Designing a minibinder against a DarT domain-containing protein

The target is a DarT domain-containing protein from Gammaproteobacteria, and the sequence shown may be just one domain of it.

Target sequence: MTSIKDQKFIYHLTDIDNLPSILSRGLQPRSNLTSFADVADHEIIGSREKANLQNYVPFHFFARSPFDGAVQQSNPAKIFILIAIHRSLAEANNWSIIPKHPLSLAKVELLNYIDGIAAIDWDAMDKRDYSDNHSRNVCMAECLSPTVVSAHSFFSIYVKDQKSAIRVTKMLQAKSIDCHVNINPKMFV

Starting binder, 63 residues: MTQEEYLKYFLMEYWGMTEEEAQKEIDKELAKGLTYEEIFNKKKNFMKSKGGGADIAALEKLR

Predicted complex (target, then binder):
């Protein structure tokens, strides 16, 4: 089995019903800083170092991460898809990395892409042993885009079945987005 | 390495496909009337548009 370090993609789980909006507008960061200029000089410097994760678009290094698994289990009526980005895009744009679960530490540290890849404990991620707190926390590592991720950047969309593949293909065609559609039920709960 | 073997290697190593997925994709594109070279250029350009340009430069040295 290929180590997760050597795999080619990062993944974003979302409800298939979100896809029309995502194809039109891209994957959006959530920002709570639109009025921040009035407050900003002292708190922005401190808050920036804490890494306000709501300002980023998160991706995971493999499918069925602990977080994505929990989301699917909590929402059994939703149909999920995985949007895949080639890691070379993240590297070229110097996306940030959190090398393990941010809530497992008193302080969250965002690393640049190169340092983040080096900091991830890939052996612990490859174990995927969720009874081991270290392995579980490393499996929740994230790659973060500080900006909108255009649908034209999507490499593939993974779906659970043929019905969803047909739906996604039609949505892509309606928006003229060139993107591969793959059926892979093993990537879902 | 034949053109088909090279194209399959490209899809497996740079697109992350299994061998079966790569062969299915090649067969689909051949059925459209594309040559192996045309399929490679199409897939190369797709990957480049998605951020894979540095990887493609290294791959071109193998041809």
């Amino acid at each position: 089995m290929t180590s997760i370090k050597d795999q080619k993609f990062i993944y974003h789980l979302t409800d298939i019903d979100n896809l029309p909006s995502i194809l039109s507008r891209g994957l959006q960061p959530r920002s709570n800083l639109t009025s921040f200029a009035d407050v900003a000089d002292h708190e922005i410097i401190g808050s920036r170092e804490k890494a306000n994760l709501q300002n980023y678009v998160p991706f995971h290094f493999f499918a069925r991460s602990p977080f994505d698994g929990a989301v699917q289990q909590s929402n059994p009526a939703k149909i999920f898809i995985l949007i895949a980005i080639h890691r070379s895009l993240a590297e070229a744009n110097n996306w940030s990395i959190i090398p393990k679960h941010p809530l497992s530490l008193a302080k969250v540290e965002l690393l640049n892409y190169i340092d983040g890849i080096a900091a991830i404990d890939w052996d612990a991620m490859d174990k995927r042993d969720y009874s081991d707190n270290h392995s579980r926390n490393v499996c929740m590592a994230e790659c973060l885009s500080p900006t909108v991720v255009s649908a034209h950047s999507f490499f593939s969309i993974y779906v659970k079945d043929q019905k969803s593949a047909i739906r996604v293909t039609k949505m892509l065609q309606a928006k003229s987005i060139d993107c591969h559609v793959n059926i892979n039920p093993k990537m879902f709960v | 390495m034949t053109q088909e073997e090279y194209l399959k290697y490209f899809l497996m190593e740079y697109w992350g496909m299994t061998e079966e997925e790569a062969q299915k994709e090649i067969d689909k594109e051949l059925a459209k009337g594309l040559t192996y070279e045309e399929i490679f250029n199409k897939k190369k350009n797709f990957m480049k548009s998605k951020g894979g340009g540095a990887d493609i430069a290294a791959l071109e040295k193998l041809r």

The site on the target includes strand residues His86, Phe155, Tyr158, His180 and Asn182 to Asn184, helical residues Ser88, Leu89, His152 and Ser153, and loop residues Lys8, Phe154, Asp178 and Cys179. All structures and changes in binding here come from computation, not experiment. Each round edits the template, the best design so far, and is compared with it.

1. Problem: Is complex formation with the target favoured or disfavoured by changing binder Lys50 to Tyr? Solution: Strongly disfavoured, by prediction. From helix 3, the lysine hydrogen-bonds to the backbone of target His152, Phe154 and Asp178 and lies against the stretch from His152 to Phe155. With tyrosine, no reliable complex emerges. A slender chain tipped with an amine probably reaches backbone carbonyls that a rigid ring cannot serve. Lys50 stays.

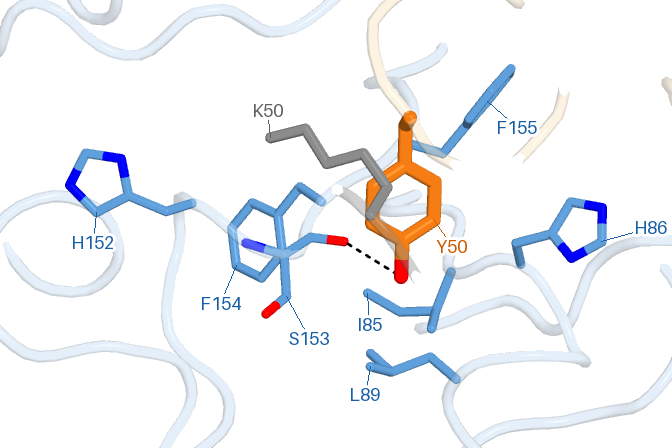
Lys50 to Tyr near target His152, Phe154 and Phe155, with the old side chain gray, the new one orange and target residues blue. Throughout, dashed lines are the polar contacts of just the one model drawn; some don't hold up in repeat predictions, and the text doesn't count them.

2. Problem: Assuming a variant with binder Ala57 to Glu and Ala58 to Glu were built, would it beat the template at binding? Solution: Probably not; they are predicted to be even. Neither helix 4 position keeps hold of the target before or after, so the added charges seem to have no partner. The template is unchanged.

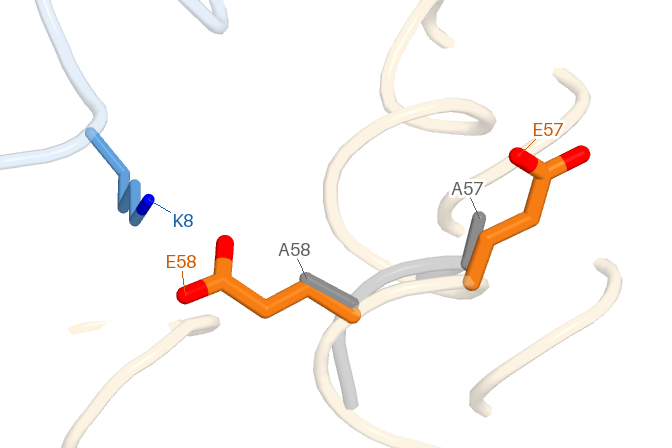
Ala57 to Glu and Ala58 to Glu with target Lys8, the old binder laid onto the new pose.

3. Problem: Can you tell me whether binding gets worse or better with binder Glu25 to Leu? Solution: Most likely neither, the prediction says. The helix 2 glutamate only grazes target His180, and leucine finds no lasting contact. Binder Tyr14 and Met47 lose their contacts with target His86, while Tyr14 settles against target Lys8, at no apparent net cost. Glu25 stays.

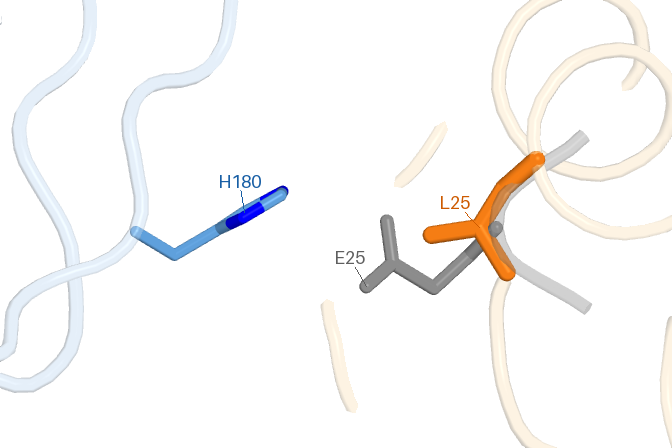
Glu25 to Leu beside target His180.

4. Problem: Comment on whether binder Gly52 to Ala favours or disfavours binding. Solution: It favours binding in the model. At this helix 4 position, glycine offers a backbone hydrogen bond to target Ser88, whereas alanine rests against target His86. Binder Gly51 also lets go of Ser88, and binder Asp55 bonds to it instead. The methyl group plausibly fills a small gap and steadies the helix. Ala52 enters the template.

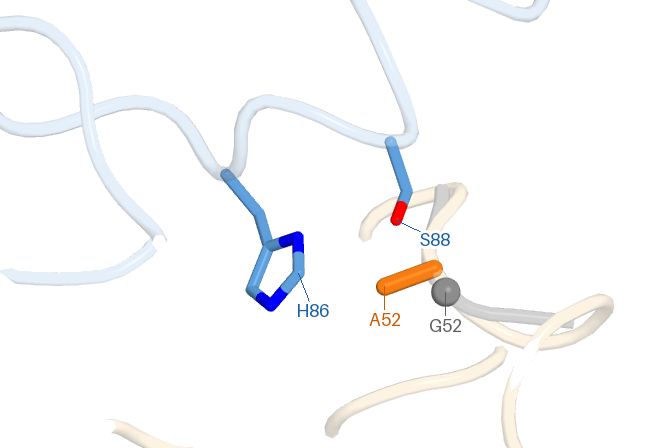
Gly52 to Ala beside target His86 and Ser88.

5. Problem: Is complex formation favoured or disfavoured by binder Tyr14 to Val? Solution: Neither; predicted formation is about the same. This helix 1 residue hydrogen-bonds to target His86 through its backbone, which valine does too, so the ring seems dispensable here. The template keeps Tyr14.

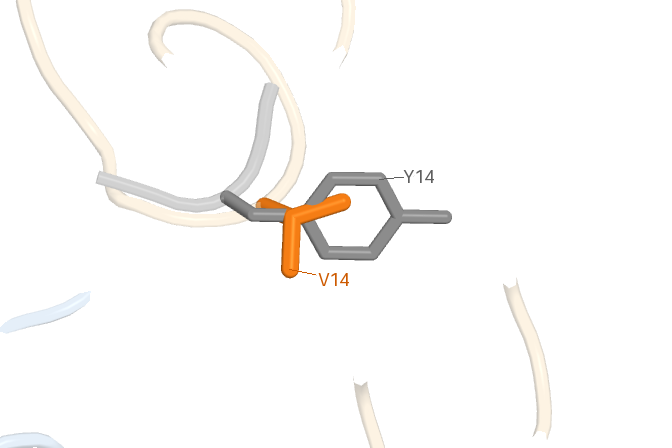
Tyr14 to Val, with no target residue near enough to be drawn.

6. Problem: If a variant with binder Ala52 to His were built, would it outdo the template? Solution: Probably not; it is expected to fall far short. Histidine extends the contact from target His86 to Ser88, Leu89 and Phe155, with a hydrogen bond to Ser88, and binder Glu25 bonds to target His180. Yet binder Phe46, Met47 and Lys50 lose touch with target His180, His86 and Ser153, respectively. The ring may wedge helix 3 out of place. Ala52 stays.

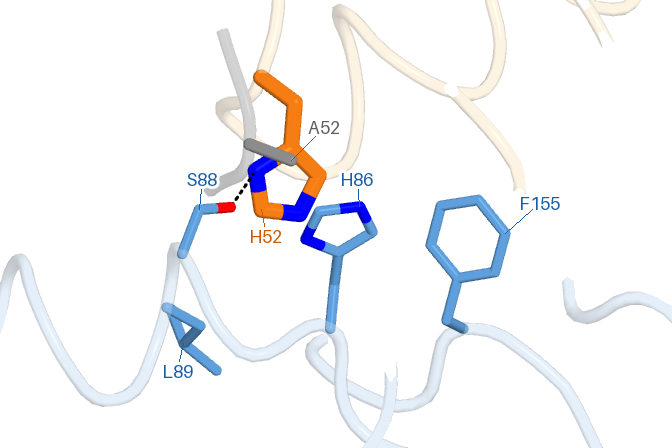
Ala52 to His among target His86, Ser88, Leu89 and Phe155.

7. Problem: Does binding get worse or better with binder Met47 to Leu? Solution: Worse, most likely, going by the model. The helix 3 methionine touches both His86 and Phe155 of the target, while leucine reaches only Phe155. Round 3 lost that His86 contact harmlessly, so the cause may instead be a poorer fit of the branched side chain. Met47 stays.

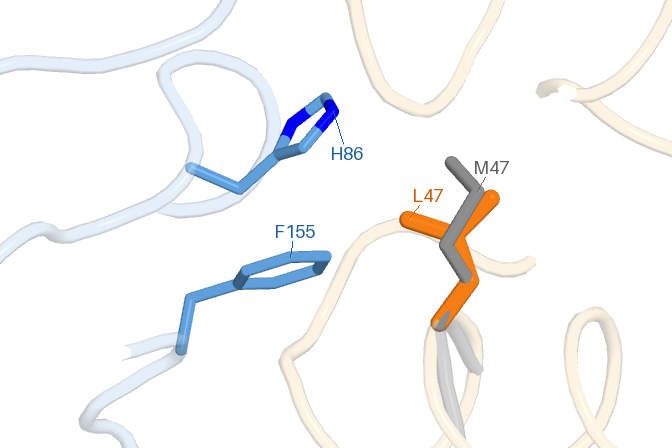
Met47 to Leu beside target His86 and Phe155.

8. Problem: Comment on whether binder Gln3 to Asp, Phe10 to Leu and Trp15 to Tyr together favour or disfavour binding. Solution: They are predicted to favour it. Of these helix 1 positions, only 15 engages the target, and tyrosine keeps the tryptophan's packing against Phe155 and His180. Binder Glu13 trades a backbone hydrogen bond to target Lys8 for a salt bridge, binder Tyr14 leans on Lys8, and the backbone of binder Gly16 bonds to target Tyr158. Binder Tyr14 and Met47 leave target His86. The smaller ring may let the helix settle differently, but no edit can be credited alone. All three join the template.

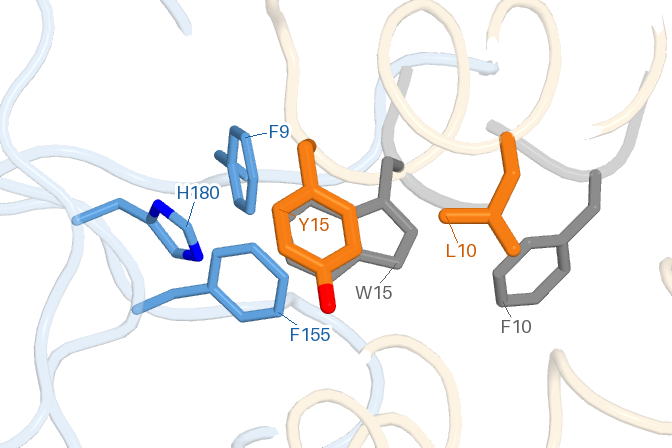
Trp15 to Tyr and Phe10 to Leu with target Phe9, Phe155 and His180.

9. Problem: Is complex formation favoured or disfavoured by binder Glu21 to Ala with Met47 to Ile? Solution: Heavily disfavoured, as computed. Alanine in helix 2 gives up the glutamate's hydrogen bond to the backbone of target Ile183. Isoleucine still meets target Phe155, and the backbone of binder Tyr15 gains a bond to target Asn182. The lost glutamate bond or branching at 47 could be responsible. Neither edit is kept.

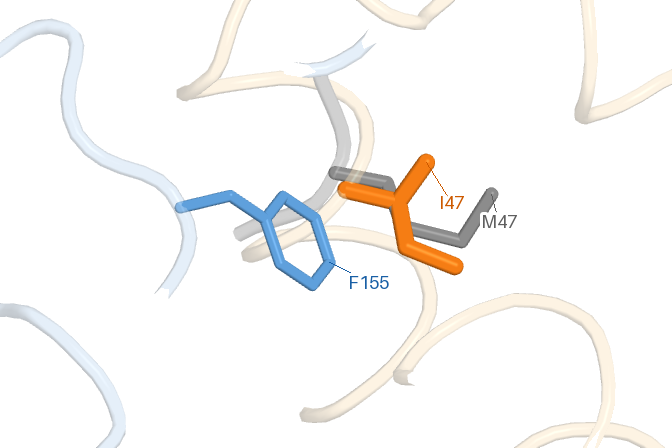
Met47 to Ile beside target Phe155.

10. Problem: Assuming binder Glu13 to Gln and Ala52 to His were combined, would the variant beat the template? Solution: Probably not; its predicted binding is much weaker. Neutral glutamine loses the salt bridge to target Lys8. Histidine hydrogen-bonds to target His86 and Ser88 and reaches Phe155, and binder Tyr14 returns to His86, but binder Glu21 and Lys50 lose contacts with target Ile183 and Phe154, respectively. Round 6 suggests the histidine could suffice to explain this. Both edits are dropped.

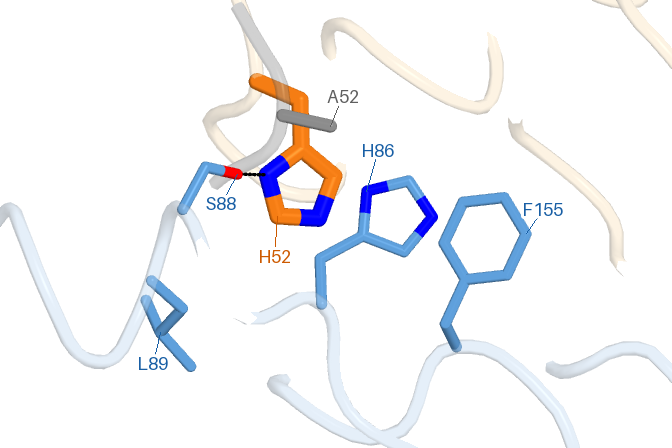
Ala52 to His with target His86, Ser88, Leu89 and Phe155.

11. Problem: Can you tell me whether binding gets worse or better with binder Glu21 to Arg and Phe46 to Ser? Solution: Much worse, according to the prediction. Arginine bonds to target Asn182 in place of the Ile183 backbone. The helix 3 phenylalanine covers target Phe155, Asp178, Cys179 and His180, whereas serine merely brushes Phe155 and His180. Losing that broad nonpolar cover is the likelier cause, though the edits are not separated. The template stands.

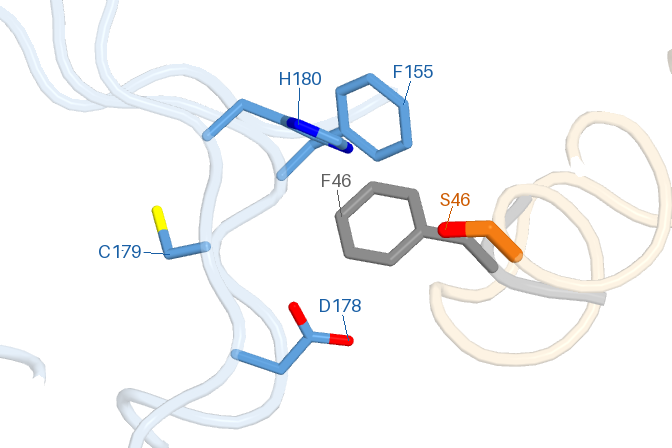
Phe46 to Ser facing target Phe155, Asp178, Cys179 and His180.

12. Problem: Comment on whether binder Tyr14 to Ser, Glu21 to Met and Ala52 to Ile favour or disfavour binding. Solution: They strongly disfavour modelled binding. Serine exchanges packing on target Lys8 for a backbone bond to target His86, and methionine loses the bond to target Ile183. Isoleucine spreads across target His86, Ser88, Leu89 and Phe155, while binder Met47 comes off Phe155 and binder Gly16 off target Tyr158. Crowding at 52 is again plausible, though not isolated. None is kept.

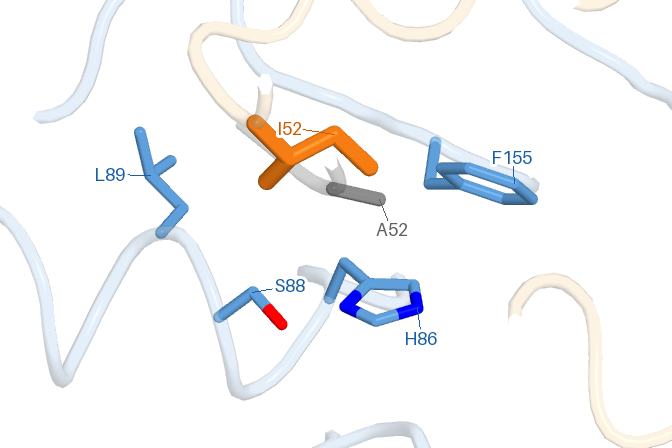
Ala52 to Ile among target His86, Ser88, Leu89 and Phe155.

13. Problem: Is complex formation favoured or disfavoured by binder Ala54 to Lys? Solution: Neither; the prediction hardly moves. The helix 4 alanine has no lasting target contact, and lysine forms a salt bridge with target Glu91. An exposed ion pair may only just repay the cost of shedding water and fixing a flexible chain. Ala54 stays.

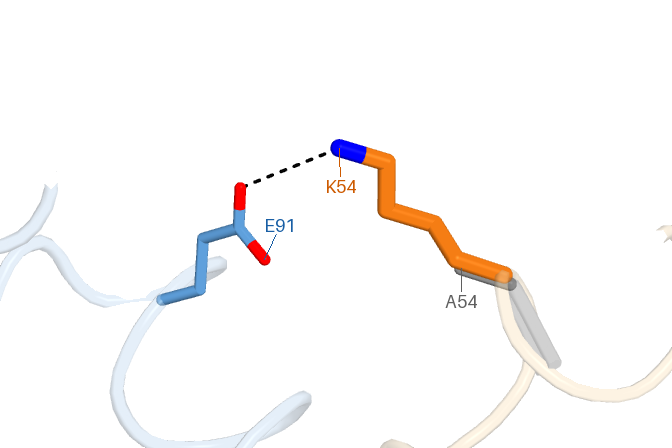
Ala54 to Lys beside target Glu91.

14. Problem: If a variant with binder Ser49 to Asp and Lys50 to Met were built, would it bind better than the template? Solution: Probably not; it is predicted to trail far behind. Ser49 only skims target His152, while Lys50 bonds to the target backbone, and the variant finds no dependable placement. Methionine resembles lysine in shape but lacks the amine, which suggests that the charged tip matters, although the aspartate may contribute. Both edits are discarded.

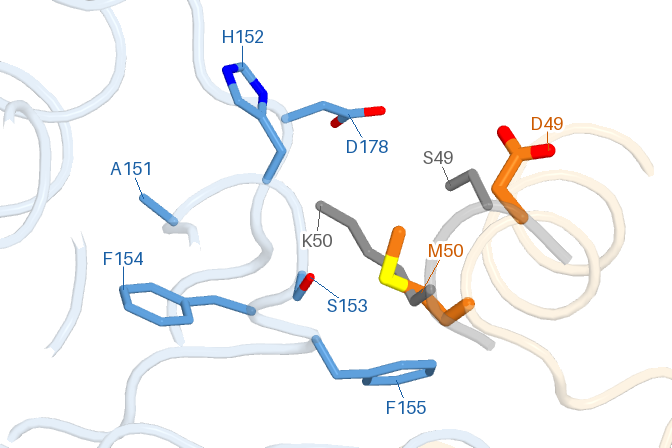
Lys50 to Met and Ser49 to Asp near target His152, Phe154, Phe155 and Asp178.

15. Problem: Does binding get worse or better with binder Ala52 to Gln? Solution: Worse, most likely, in the computed complex. Glutamine adds a hydrogen bond to target His86 and reaches Phe155, and binder Tyr14 regains His86. However, binder Gly16, Glu21 and Met47 release target Tyr158, Ile183 and Phe155, respectively. Even a flexible side chain appears too large here. Ala52 stays.

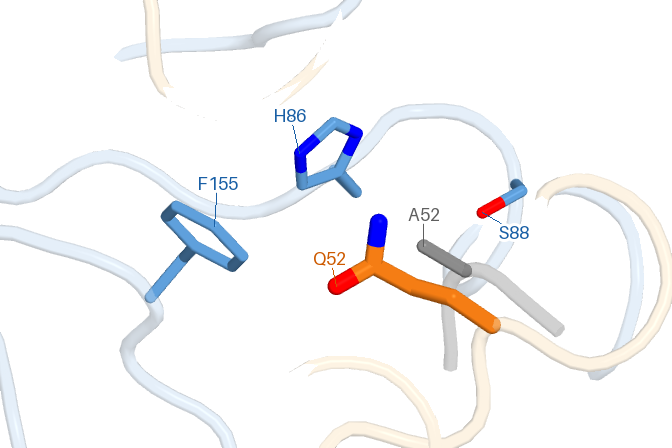
Ala52 to Gln beside target His86, Ser88 and Phe155.

16. Problem: Comment on whether binder Met12 to Val and Met17 to Glu favour or disfavour binding. Solution: They favour it, by prediction. Position 12 in helix 1 has no steady target contact either way. In the following loop, Met17 only grazes target His180 and Asn182, whereas glutamate lies against His180 and hydrogen-bonds to it. Binder Tyr15, Thr18 and Glu21 gain a backbone bond to target Asn182, packing on Asn184 and packing on Ile183, respectively. The Glu13 salt bridge, the Glu21 hydrogen bond and the binder's Asp55 bond to target Ser88 disappear. Glu17 may secure the loop along this polar strand, but it is not tested alone. Both edits join the template.

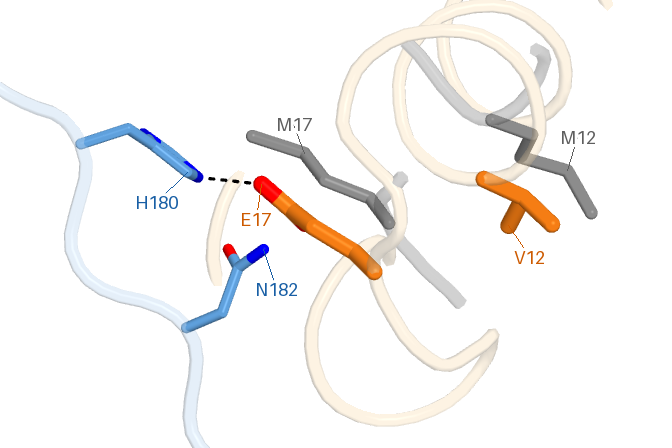
Met17 to Glu and Met12 to Val with target His180 and Asn182.

17. Problem: Is complex formation favoured or disfavoured by binder Glu13 to Asp, Tyr14 to Gln and Lys43 to Arg? Solution: Strongly disfavoured in the model. Aspartate turns a faint contact with target Lys8 into a salt bridge, glutamine keeps the Lys8 packing and bonds to target His86, and arginine, like lysine, scarcely meets target His180. Binder Thr18, Glu21 and Asp55 lose their packing on target Asn184, Ile183 and Lys8, respectively. These mixed changes do not clearly explain so large a drop. The template stands.

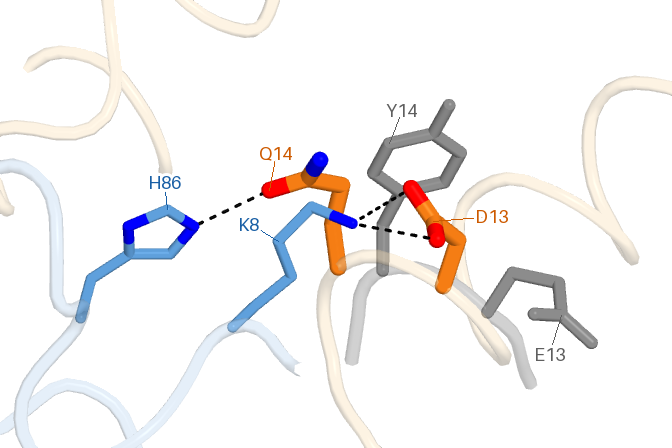
Tyr14 to Gln and Glu13 to Asp near target Lys8 and His86.

18. Problem: Assuming a variant with binder Glu25 to Tyr, Lys50 to Arg and Gly51 to Tyr were built, would it beat the template? Solution: Probably not; it is expected to fall far short. In the template, Glu25 grazes target His180, Gly51 grazes target His86, Ser88 and Leu89, and Lys50 holds the target backbone. The variant yields no trustworthy complex. Arginine's broad tip may not fit where the amine does, or tyrosine may crowd the loop at 51. None is kept.

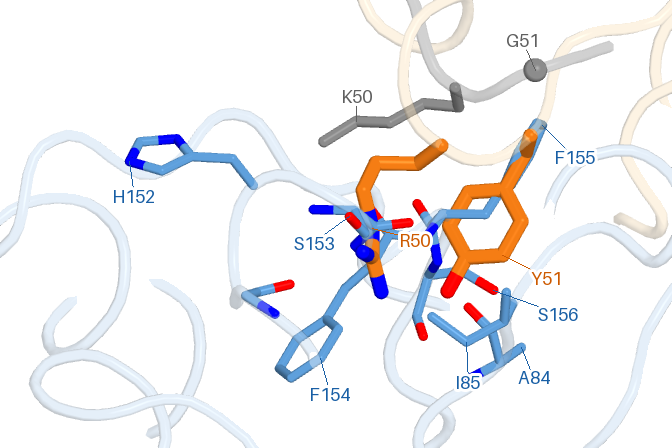
Lys50 to Arg and Gly51 to Tyr near target His152 to Ser156, the variant laid onto the earlier design's pose.

The best design is the one from round 16, carrying Gln3 to Asp, Phe10 to Leu, Met12 to Val, Trp15 to Tyr, Met17 to Glu and Gly52 to Ala. Its interface is confidently modelled, and its predicted binding is far better than that of the starting binder.

Final sequence: MTDEEYLKYLLVEYYGETEEEAQKEIDKELAKGLTYEEIFNKKKNFMKSKGAGADIAALEKLR

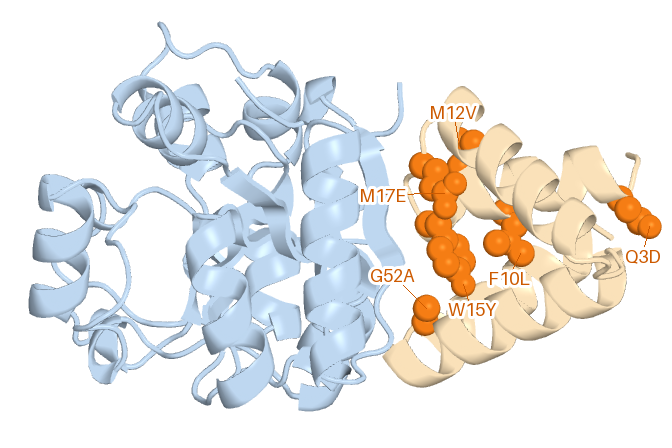
The whole final complex, with the target pale blue, the binder pale orange and side chains that differ from the start as orange spheres.

The predictions favour a binder with lysine at 50, bonding to the backbone of target His152, Phe154 and Asp178. Around target Phe155, they favour aromatic rings at binder positions 46 and 15 and unbranched methionine at 47. Binder position 52 suits alanine, just large enough to touch target His86. The best design also sets Glu17 against target His180, Asp55 against target Lys8 and His86, and the stretch from Tyr15 to Glu21 along target Tyr158 and Asn182 to Asn184, though these contributions are not isolated.

The predictions argue against replacing binder Lys50, branching at 47, enlarging Ala52 and, less certainly, shrinking Phe46. Added charges at binder positions 54, 57 and 58 bring no expected gain, and a new contact is of little use if it displaces the packing around it.